# Swapping residues in a minibinder against a bacterial histidine kinase

The target was a bacterial histidine kinase, possibly just one domain of it: MENKTILIAVNDVFFYTKLRDALKPQGYTLEKARTHGEVADKAGALRPAAVVLNINDEGLDAFKALEALKSDVRSKSIPVLAFANHEEVDNWKRAQQLGVTKIVSRNEFSSRTLQLVQEVVGTGGAPRVPVAPPNATGDGSPSASGGTGAAHSA

The starting binder was: SEELIEKIKSMSPEEKEFLRKLAQMSNEELYEYAKELLEDDPEETEEYWKQAVKLKEAYLAMKAEEEAQQ

The two are predicted to dock like this:
């Protein structure tokens, strides 16, 4: 039996509409959770192929939802696709530490919605490569700044 | 509501365009839109509709404020 159920832990109507518009034509069954308790309850009951989670959701405590998902044997292996404000590095790292399958920026999520869900369902929940938040000034040379320390250690 | 207006001002152009489209609908039209979007789930339809109406009203208030300053 192909599992085509996606649990959407996203209260923001823009991102929720994006998910429905992207996924419904592909035959997914979309279930919504409004609170962190509903995420845990519905994930255990429905055993979805993936959970989609907005780290910045104002109606849902995303970190409590992640903790509940990962502490329950019925749901801890379910892949989690998260999106977040790319500038909130601590939230990003905390989501990764709690075991999300993939975390992306809100802009990347809205531009690649279907592809991202399909990637997460196909991976079976295991992250393949650590994902750092996108950085607006991301020149990517932190090793150089830390490596010699000559100009840096001044 | 003022918090919501500030949130809308910080939204992406894509998000603001979505709100503009919501604002083109009456509340009744928006309910029918939500009903079709959320098929066979009356509780989710009602919740979506309530949130969408709040966003539409905040967006319109923001636009009215902008027009008053011109």
């Amino acid at each position: 039996m192909e599992n085509k159920t996606i649990l959407i832990a996203v209260n923001d109507v823009f991102f929720y509409t994006k998910l429905r518009d992207a996924l419904k034509p592909q035959g997914y069954t979309l279930e919504k959770a409004r609170t962190h308790g509903e995420v845990a309850d519905k994930a255990g009951a429905l055993r979805p192929a993936a959970v989609v989670l907005n780290i910045n959701d104002e109606g849902l405590d995303a970190f409590k939802a992640l903790e509940a998902l990962k502490s329950d044997v019925r749901s801890k292996s379910i892949p989690v696709l998260a999106f977040a404000n790319h500038e909130e590095v601590d939230n990003w790292k905390r989501a990764q530490q709690l075991g999300v399958t993939k975390i992306v920026s809100r802009n990347e999520f809205s531009s690649r919605t279907l592809q991202l869900v399909q990637e997460v369902v196909g991976t079976g929940g295991a992250p393949r490569v650590p994902v750092a938040p996108p950085n607006a000034t991301g020149d990517g040379s932190p090793s150089a700044s830390g490596g010699t320390g000559a100009a840096h250690s001044a | 509501s003022e918090e919501l207006i500030e949130k809308i001002k910080s939204m992406s152009p894509e998000e603001k365009e979505f709100l503009r489209k919501l604002a083109q609908m009456s509340n009744e039209e928006l309910y029918e839109y939500a009903k079709e979007l959320l098929e066979d789930d009356p509780e989710e339809t009602e919740e979506y509709w309530k949130q969408a109406v709040k966003l539409k009203e905040a967006y319109l208030a923001m636009k009215a404020e902008e027009e008053a300053q011109q």

All structures and binding outcomes here came from computational prediction, not from measurement.

## Candidate 1: Y33→Q and L37→D

With Y33→Q and L37→D, the candidate was predicted to bind far less well than the starting design, the first running best. Binder Y33 had only grazed target T17, while L37 lay against target R20 and shared a backbone hydrogen bond with it. The candidate could not be placed reliably on the target. Aspartate beside arginine looks attractive, but losing leucine's nonpolar surface may have cost more than the charge offered.

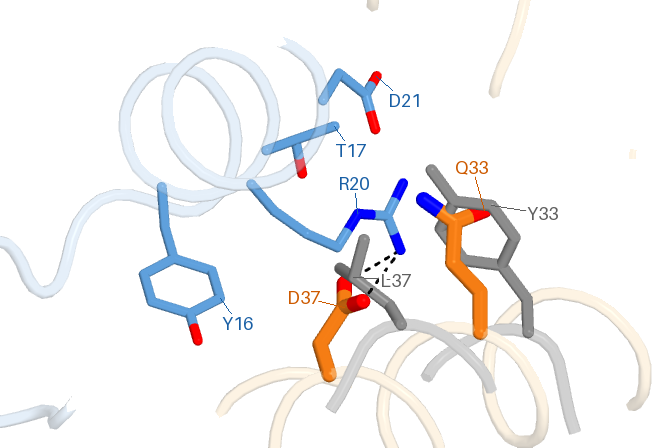
L37→D and Y33→Q near target Y16, T17 and R20, with old side chains gray, new ones orange and target residues blue. Here and below, any dashes link polar atoms that lie close in one sampled model; only those that persist from model to model count as bonds in the text.

## Candidate 2: K7→Q, E43→Q and E44→A

K7→Q, E43→Q and E44→A increased predicted affinity relative to the running best. All three removed salt bridges: binder K7 with target E58, E43 with target R34, and E44 with target K32 and R34. Q7 made no lasting contact, Q43 rested against R34, and A44 just brushed K32. Binder E36 also gained a backbone hydrogen bond to target R20.

Exposed salt bridges often contribute little because water competes for both partners, which may be why these were expendable. The three swaps were carried forward together.

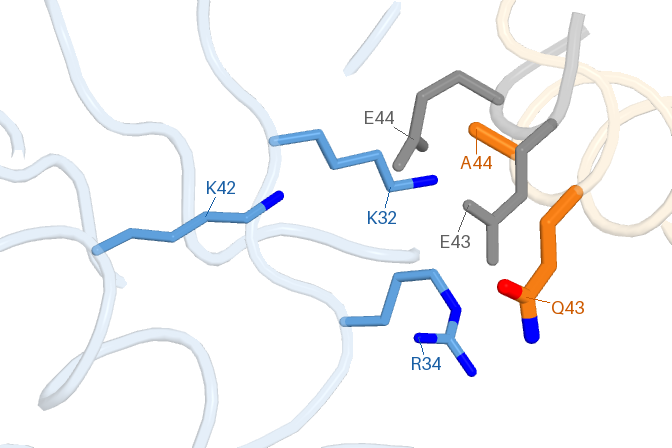
E44→A and E43→Q near target K32 and R34.

## Candidate 3: E15→P, L37→F and E47→Y

Once E15→P, L37→F and E47→Y were introduced, the modelled interaction weakened sharply, leaving no trustworthy complex. In the running best, binder E15 touched target F14 and paired with target R106, L37 met target R20, and E47 formed a salt bridge with target R34. Proline could have disturbed helix 2, and either aromatic ring might have fitted poorly, but the effects could not be separated.

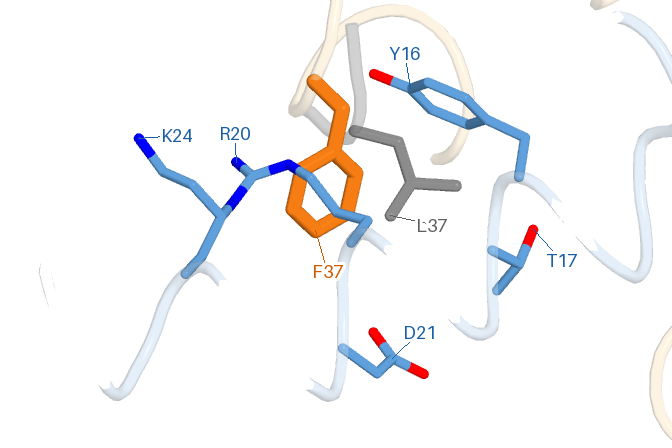
L37→F laid onto the earlier design's pose, near target Y16, T17 and R20.

## Candidate 4: E36→Q and L38→S

For E36→Q with L38→S, the predicted effect on binding was strongly unfavorable. Binder position 36 went from a backbone hydrogen bond with target R20 to a glancing contact, and S38 lost the leucine's hold on target Y16. Target T17 also traded its hydrogen bond with binder Y48 for one with Y33. Serine is small and polar, so leaving the Y16 ring less covered was a plausible cost.

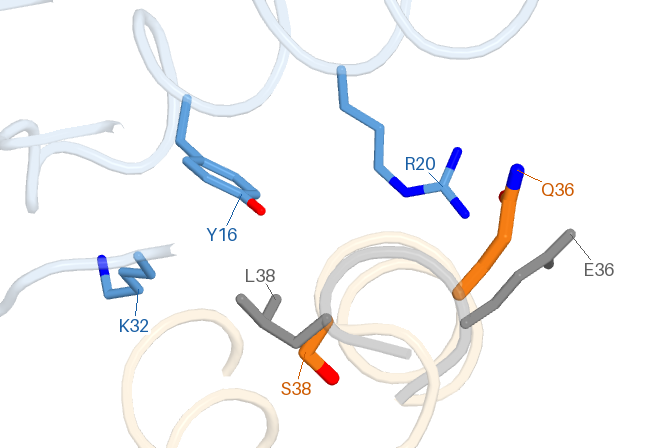
E36→Q and L38→S near target Y16, R20 and K32.

## Candidate 5: E39→R, Q51→A and A52→M

Against E39→R, Q51→A and A52→M, the running best remained by far the better predicted binder. Binder E39 had formed salt bridges with target R20 and K24. Q51 had touched target V13 and hydrogen-bonded to its backbone, with A52 just within reach of the same valine.

No dependable binding position emerged. Arginine would have faced two positive charges, alanine lacks glutamine's hydrogen-bonding amide, and methionine might have crowded V13.

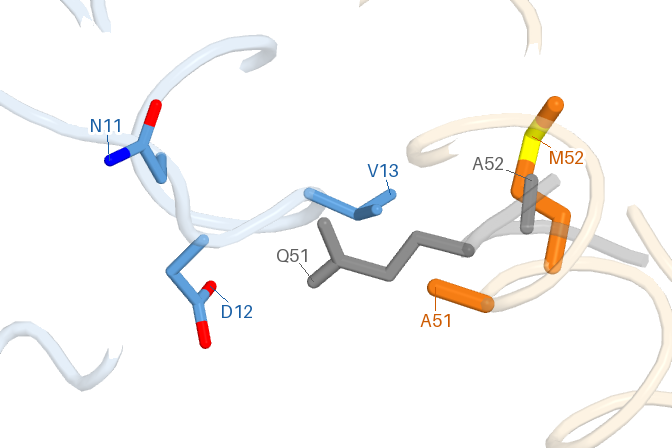
Q51→A and A52→M near target N11, D12 and V13.

## Candidate 6: F18→H, E36→A and Y48→L

F18→H, E36→A and Y48→L lowered predicted affinity steeply, and the binding mode became uncertain. Binder F18 had spanned target V13, F14 and T17, while Y48 covered target V13 and Y16 and hydrogen-bonded to T17. E36 had shared a backbone hydrogen bond with target R20. Changing both rings to smaller side chains, one of them polar, probably left this largely hydrophobic patch poorly covered.

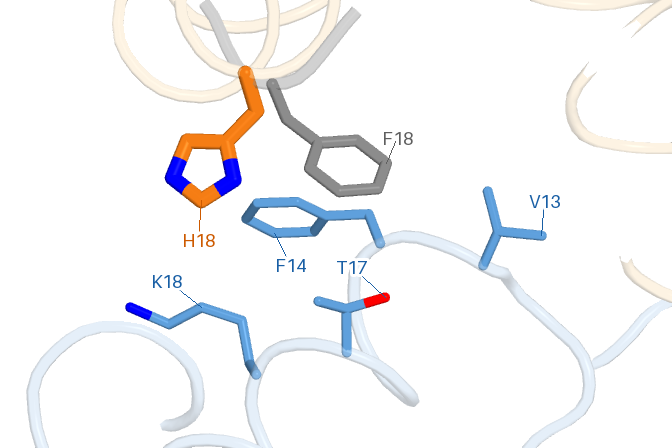
F18→H laid onto the earlier design's pose, near target V13, F14 and T17.

## Candidate 7: E15→I, L38→V and Y48→N

With E15→I, L38→V and Y48→N in place, the computed interaction became much weaker, with no credible docked arrangement. Isoleucine could not reproduce binder E15's salt bridge to target R106. Binder L38 and Y48 had both leaned on target Y16, and both replacements were shorter. Asparagine also put a polar group where a ring had covered target V13, another possible penalty.

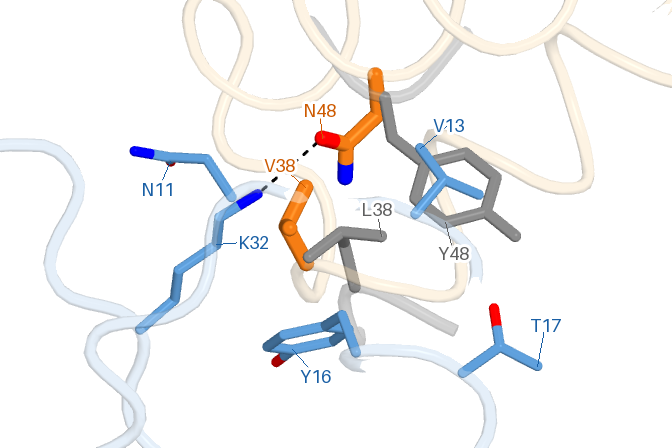
Y48→N and L38→V near target V13, Y16, T17 and K32.

## Candidate 8: E14→W and E15→W

The prediction for E14→W with E15→W was heavily unfavorable. Both binder glutamates had touched target F14. E14 also made a salt bridge to target K18 and a hydrogen bond to target S110, while E15 paired with target R106. Tryptophans might seem natural neighbors for a phenylalanine, but they removed both charges and added considerable bulk, and the candidate had no well-defined position on the target.

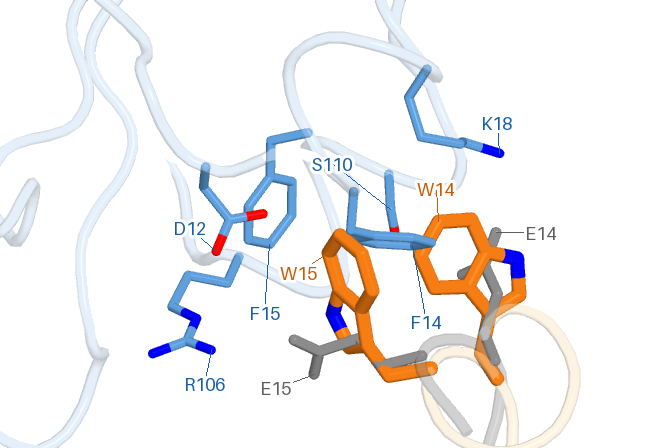
E14→W and E15→W laid onto the earlier design's pose, near target F14, K18, R106 and S110.

## Candidate 9: E14→D, A44→V and E47→D

E14→D, A44→V and E47→D left the running best well ahead in predicted binding. Binder D14 lost the links to target K18 and S110 and only skimmed target F14. D47 kept its salt bridge to target R34 but no longer nestled against it. V44 made fuller contact with target K32, while binder E36 lost its backbone hydrogen bond to target R20.

Aspartate has glutamate's charge but is one carbon shorter, so reach appeared to matter, especially at position 14.

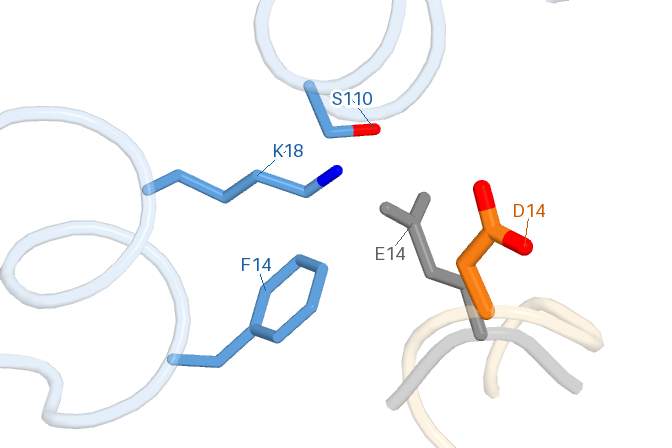
E14→D near target F14, K18 and S110.

## Candidate 10: E15→Q, Y33→F and Y48→M

With E15→Q, Y33→F and Y48→M, predicted affinity rose above that of the running best. Binder Q15 kept contact with target F14 without the salt bridge to target R106. F33 settled against target T17, which the tyrosine had only grazed. M48 still covered target V13 and Y16 but gave up the hydrogen bond to T17. Binder L38 gained contact with target K32, and E36 and L37 lost their backbone hydrogen bonds to target R20.

Closer nonpolar packing may have outweighed the lost polar bonds. Methionine is long and flexible, so it might fit where the leucine and asparagine tried earlier did not, though none was tested alone. All three swaps were carried forward.

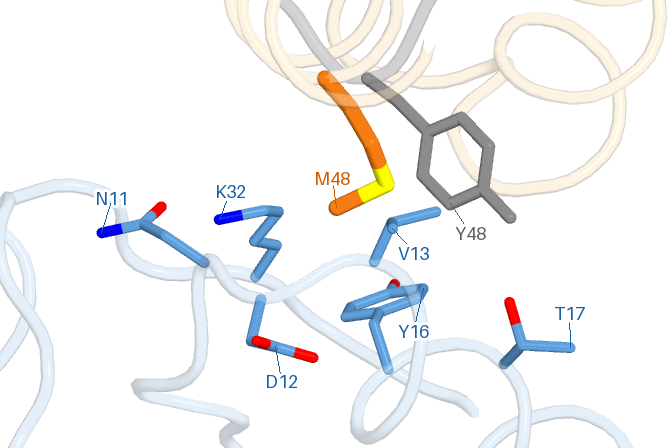
Y48→M near target V13, Y16 and T17.

## Candidate 11: Q15→V and A44→I

Adding Q15→V and A44→I weakened the modelled interaction. Binder V15 still touched target F14, and I44 met target K32 and R34, as A44 by then did. Binder L37 even regained its backbone hydrogen bond to target R20. The contacts did not explain the decline, although both new residues are β-branched and generally less suited to helices than those they replaced.

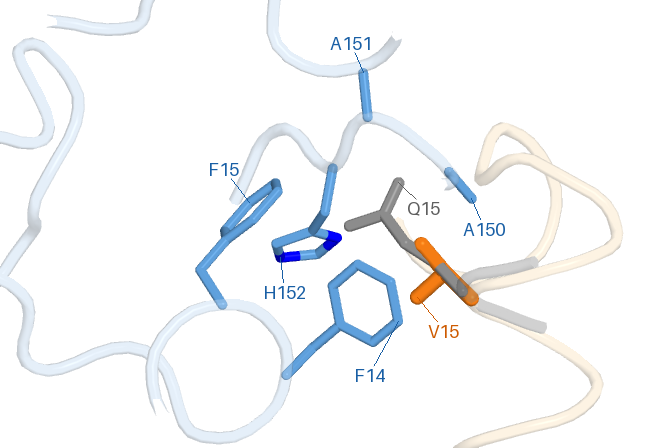
Q15→V near target F14 and F15.

## Candidate 12: L37→N and D40→M

L37→N with D40→M was predicted to be unfavorable for binding. In the running best, binder L37 lay across target Y16, T17 and R20. N37 stayed against Y16 and R20 and formed hydrogen bonds to T17 and R20, while binder position 40 had no persistent contact before or after. The new bonds may not have repaid the cost of stripping water from an amide at a site that suited leucine.

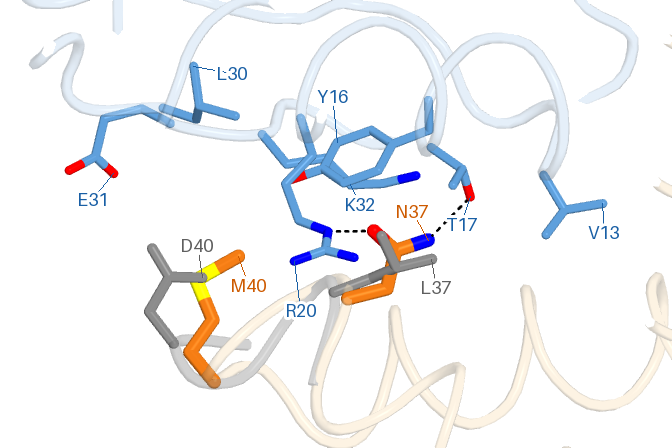
L37→N and D40→M near target Y16, T17 and R20.

## Candidate 13: S12→D, F18→N and E36→H

The running best was expected to bind much better than the candidate carrying S12→D, F18→N and E36→H, whose placement was unresolved. Binder S12 and E36 had made only marginal contacts, with target N107 and R20 respectively. F18 had covered target V13, F14 and T17, so exchanging its ring for a small amide was the likeliest cause, though not an isolated one.

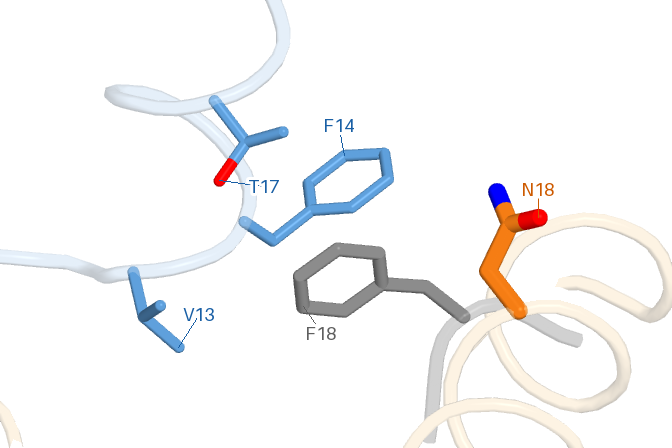
F18→N laid onto the earlier design's pose, near target V13, F14 and T17.

## Candidate 14: L37→F and D40→N

L37→F and D40→N produced a large drop in predicted affinity. Binder F37 retained contact with target R20 but lost the leucine's contacts with target Y16 and T17. Position 40 again stayed clear of the target. Together with the aspartate and asparagine variants, this suggested that position 37 needed leucine's shape as well as its hydrophobicity.

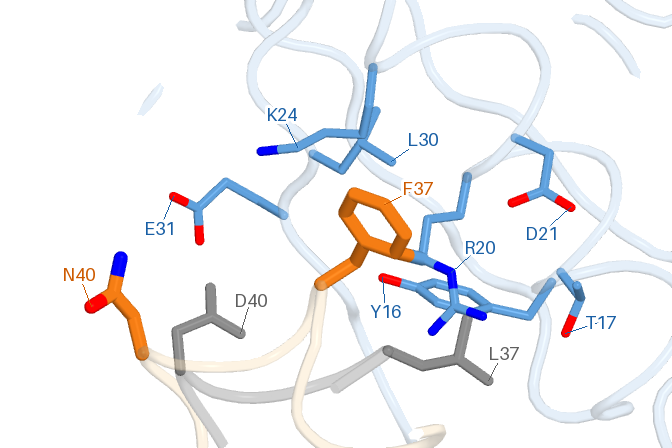
L37→F and D40→N near target Y16, T17 and R20.

## Candidate 15: F33→L and D41→A

After F33→L and D41→A, the computed interaction was far weaker. Binder F33 had rested on target T17 and D41 had lightly touched target R34, but neither replacement held a contact. Leucine may have been too short to stand in for the ring, and alanine removed a negative charge near an arginine.

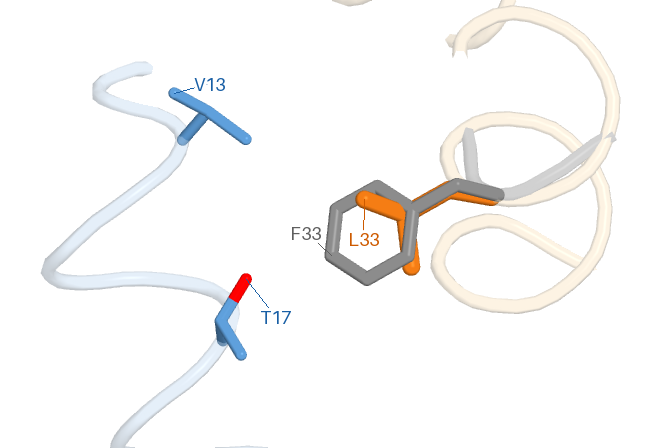
F33→L near target V13 and T17.

## Candidate 16: E14→L, F18→V and Q43→W

The combination of E14→L, F18→V and Q43→W was predicted to hurt binding badly, and gave no convincing complex. Leucine could not reproduce binder E14's polar links to target K18 and S110. Valine offered much less surface than F18 had presented to target V13, F14 and T17. Tryptophan displaced a glutamine that was hydrogen-bonded to target R34. Any of these could have contributed.

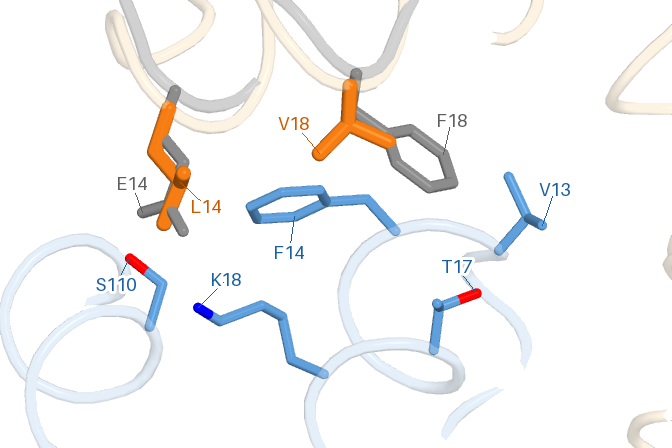
E14→L and F18→V laid onto the earlier design's pose, near target V13, F14, K18 and S110.

## Candidate 17: D40→G and D41→E

With D40→G and D41→E, the candidate outperformed the running best in predicted binding. Neither new binder residue made a sustained target contact, and D41's faint contact with target R34 disappeared, so the contacts did not account for the gain. Glycine may have let the loop between helices 3 and 4 adopt a more comfortable shape. Both swaps were kept.

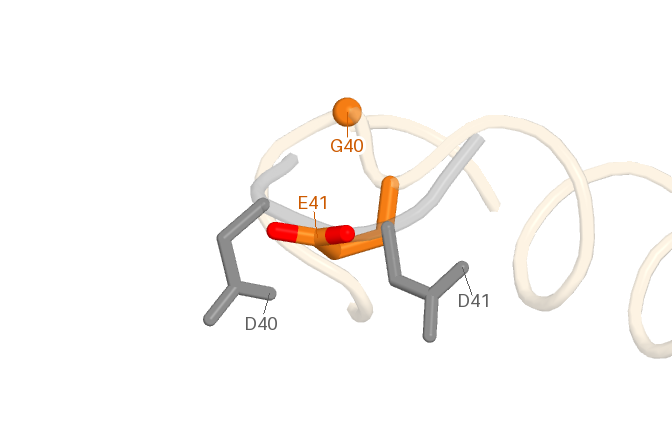
D41→E and D40→G, with the old binder laid onto the new pose and no target residue close enough to be drawn.

## What this target wanted from a binder

Candidate 17 was the best design overall, with a confidently modelled interface and far better predicted binding than the start. It carried K7→Q, E15→Q, Y33→F, D40→G, D41→E, E43→Q, E44→A and Y48→M.

Its sequence was: SEELIEQIKSMSPEQKEFLRKLAQMSNEELYEFAKELLEGEPQATEEMWKQAVKLKEAYLAMKAEEEAQQ

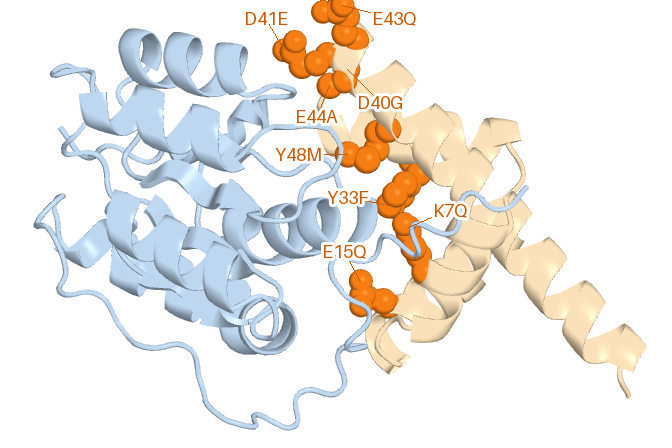
The whole final complex, with the target pale blue, the binder pale orange and side chains that differ from the start as orange spheres.

Every candidate combined swaps, so preferences at single positions remained inferences. The predictions favored well-fitted nonpolar cover for target V13, F14, Y16 and T17. On the binder, that meant a phenylalanine ring at 18, leucines at 37 and 38, and a flexible methionine at 48. Phenylalanine at 33 also belonged to the favored set, although it was not among the final design's main contacts.

Around that center, the predictions favored long polar side chains. Binder E14 reached target K18 and S110, E39 paired with target K24, and E47 paired with target R34. Binder Q15 and Q43 lay against target F14 and R34 respectively, and Q51 hydrogen-bonded to the backbone of target N11 and V13. Alanine at binder position 44 and the G40–E41 loop completed the preferred design.

The predictions argued against shrinking the central hydrophobic residues or making them polar, enlarging L37, shortening or neutralizing E14, and placing positive charge opposite target R20 and K24. Extra polar bonds alone did not make a better design, since candidates that shed salt bridges or hydrogen bonds could gain in predicted binding while the nonpolar center stayed covered.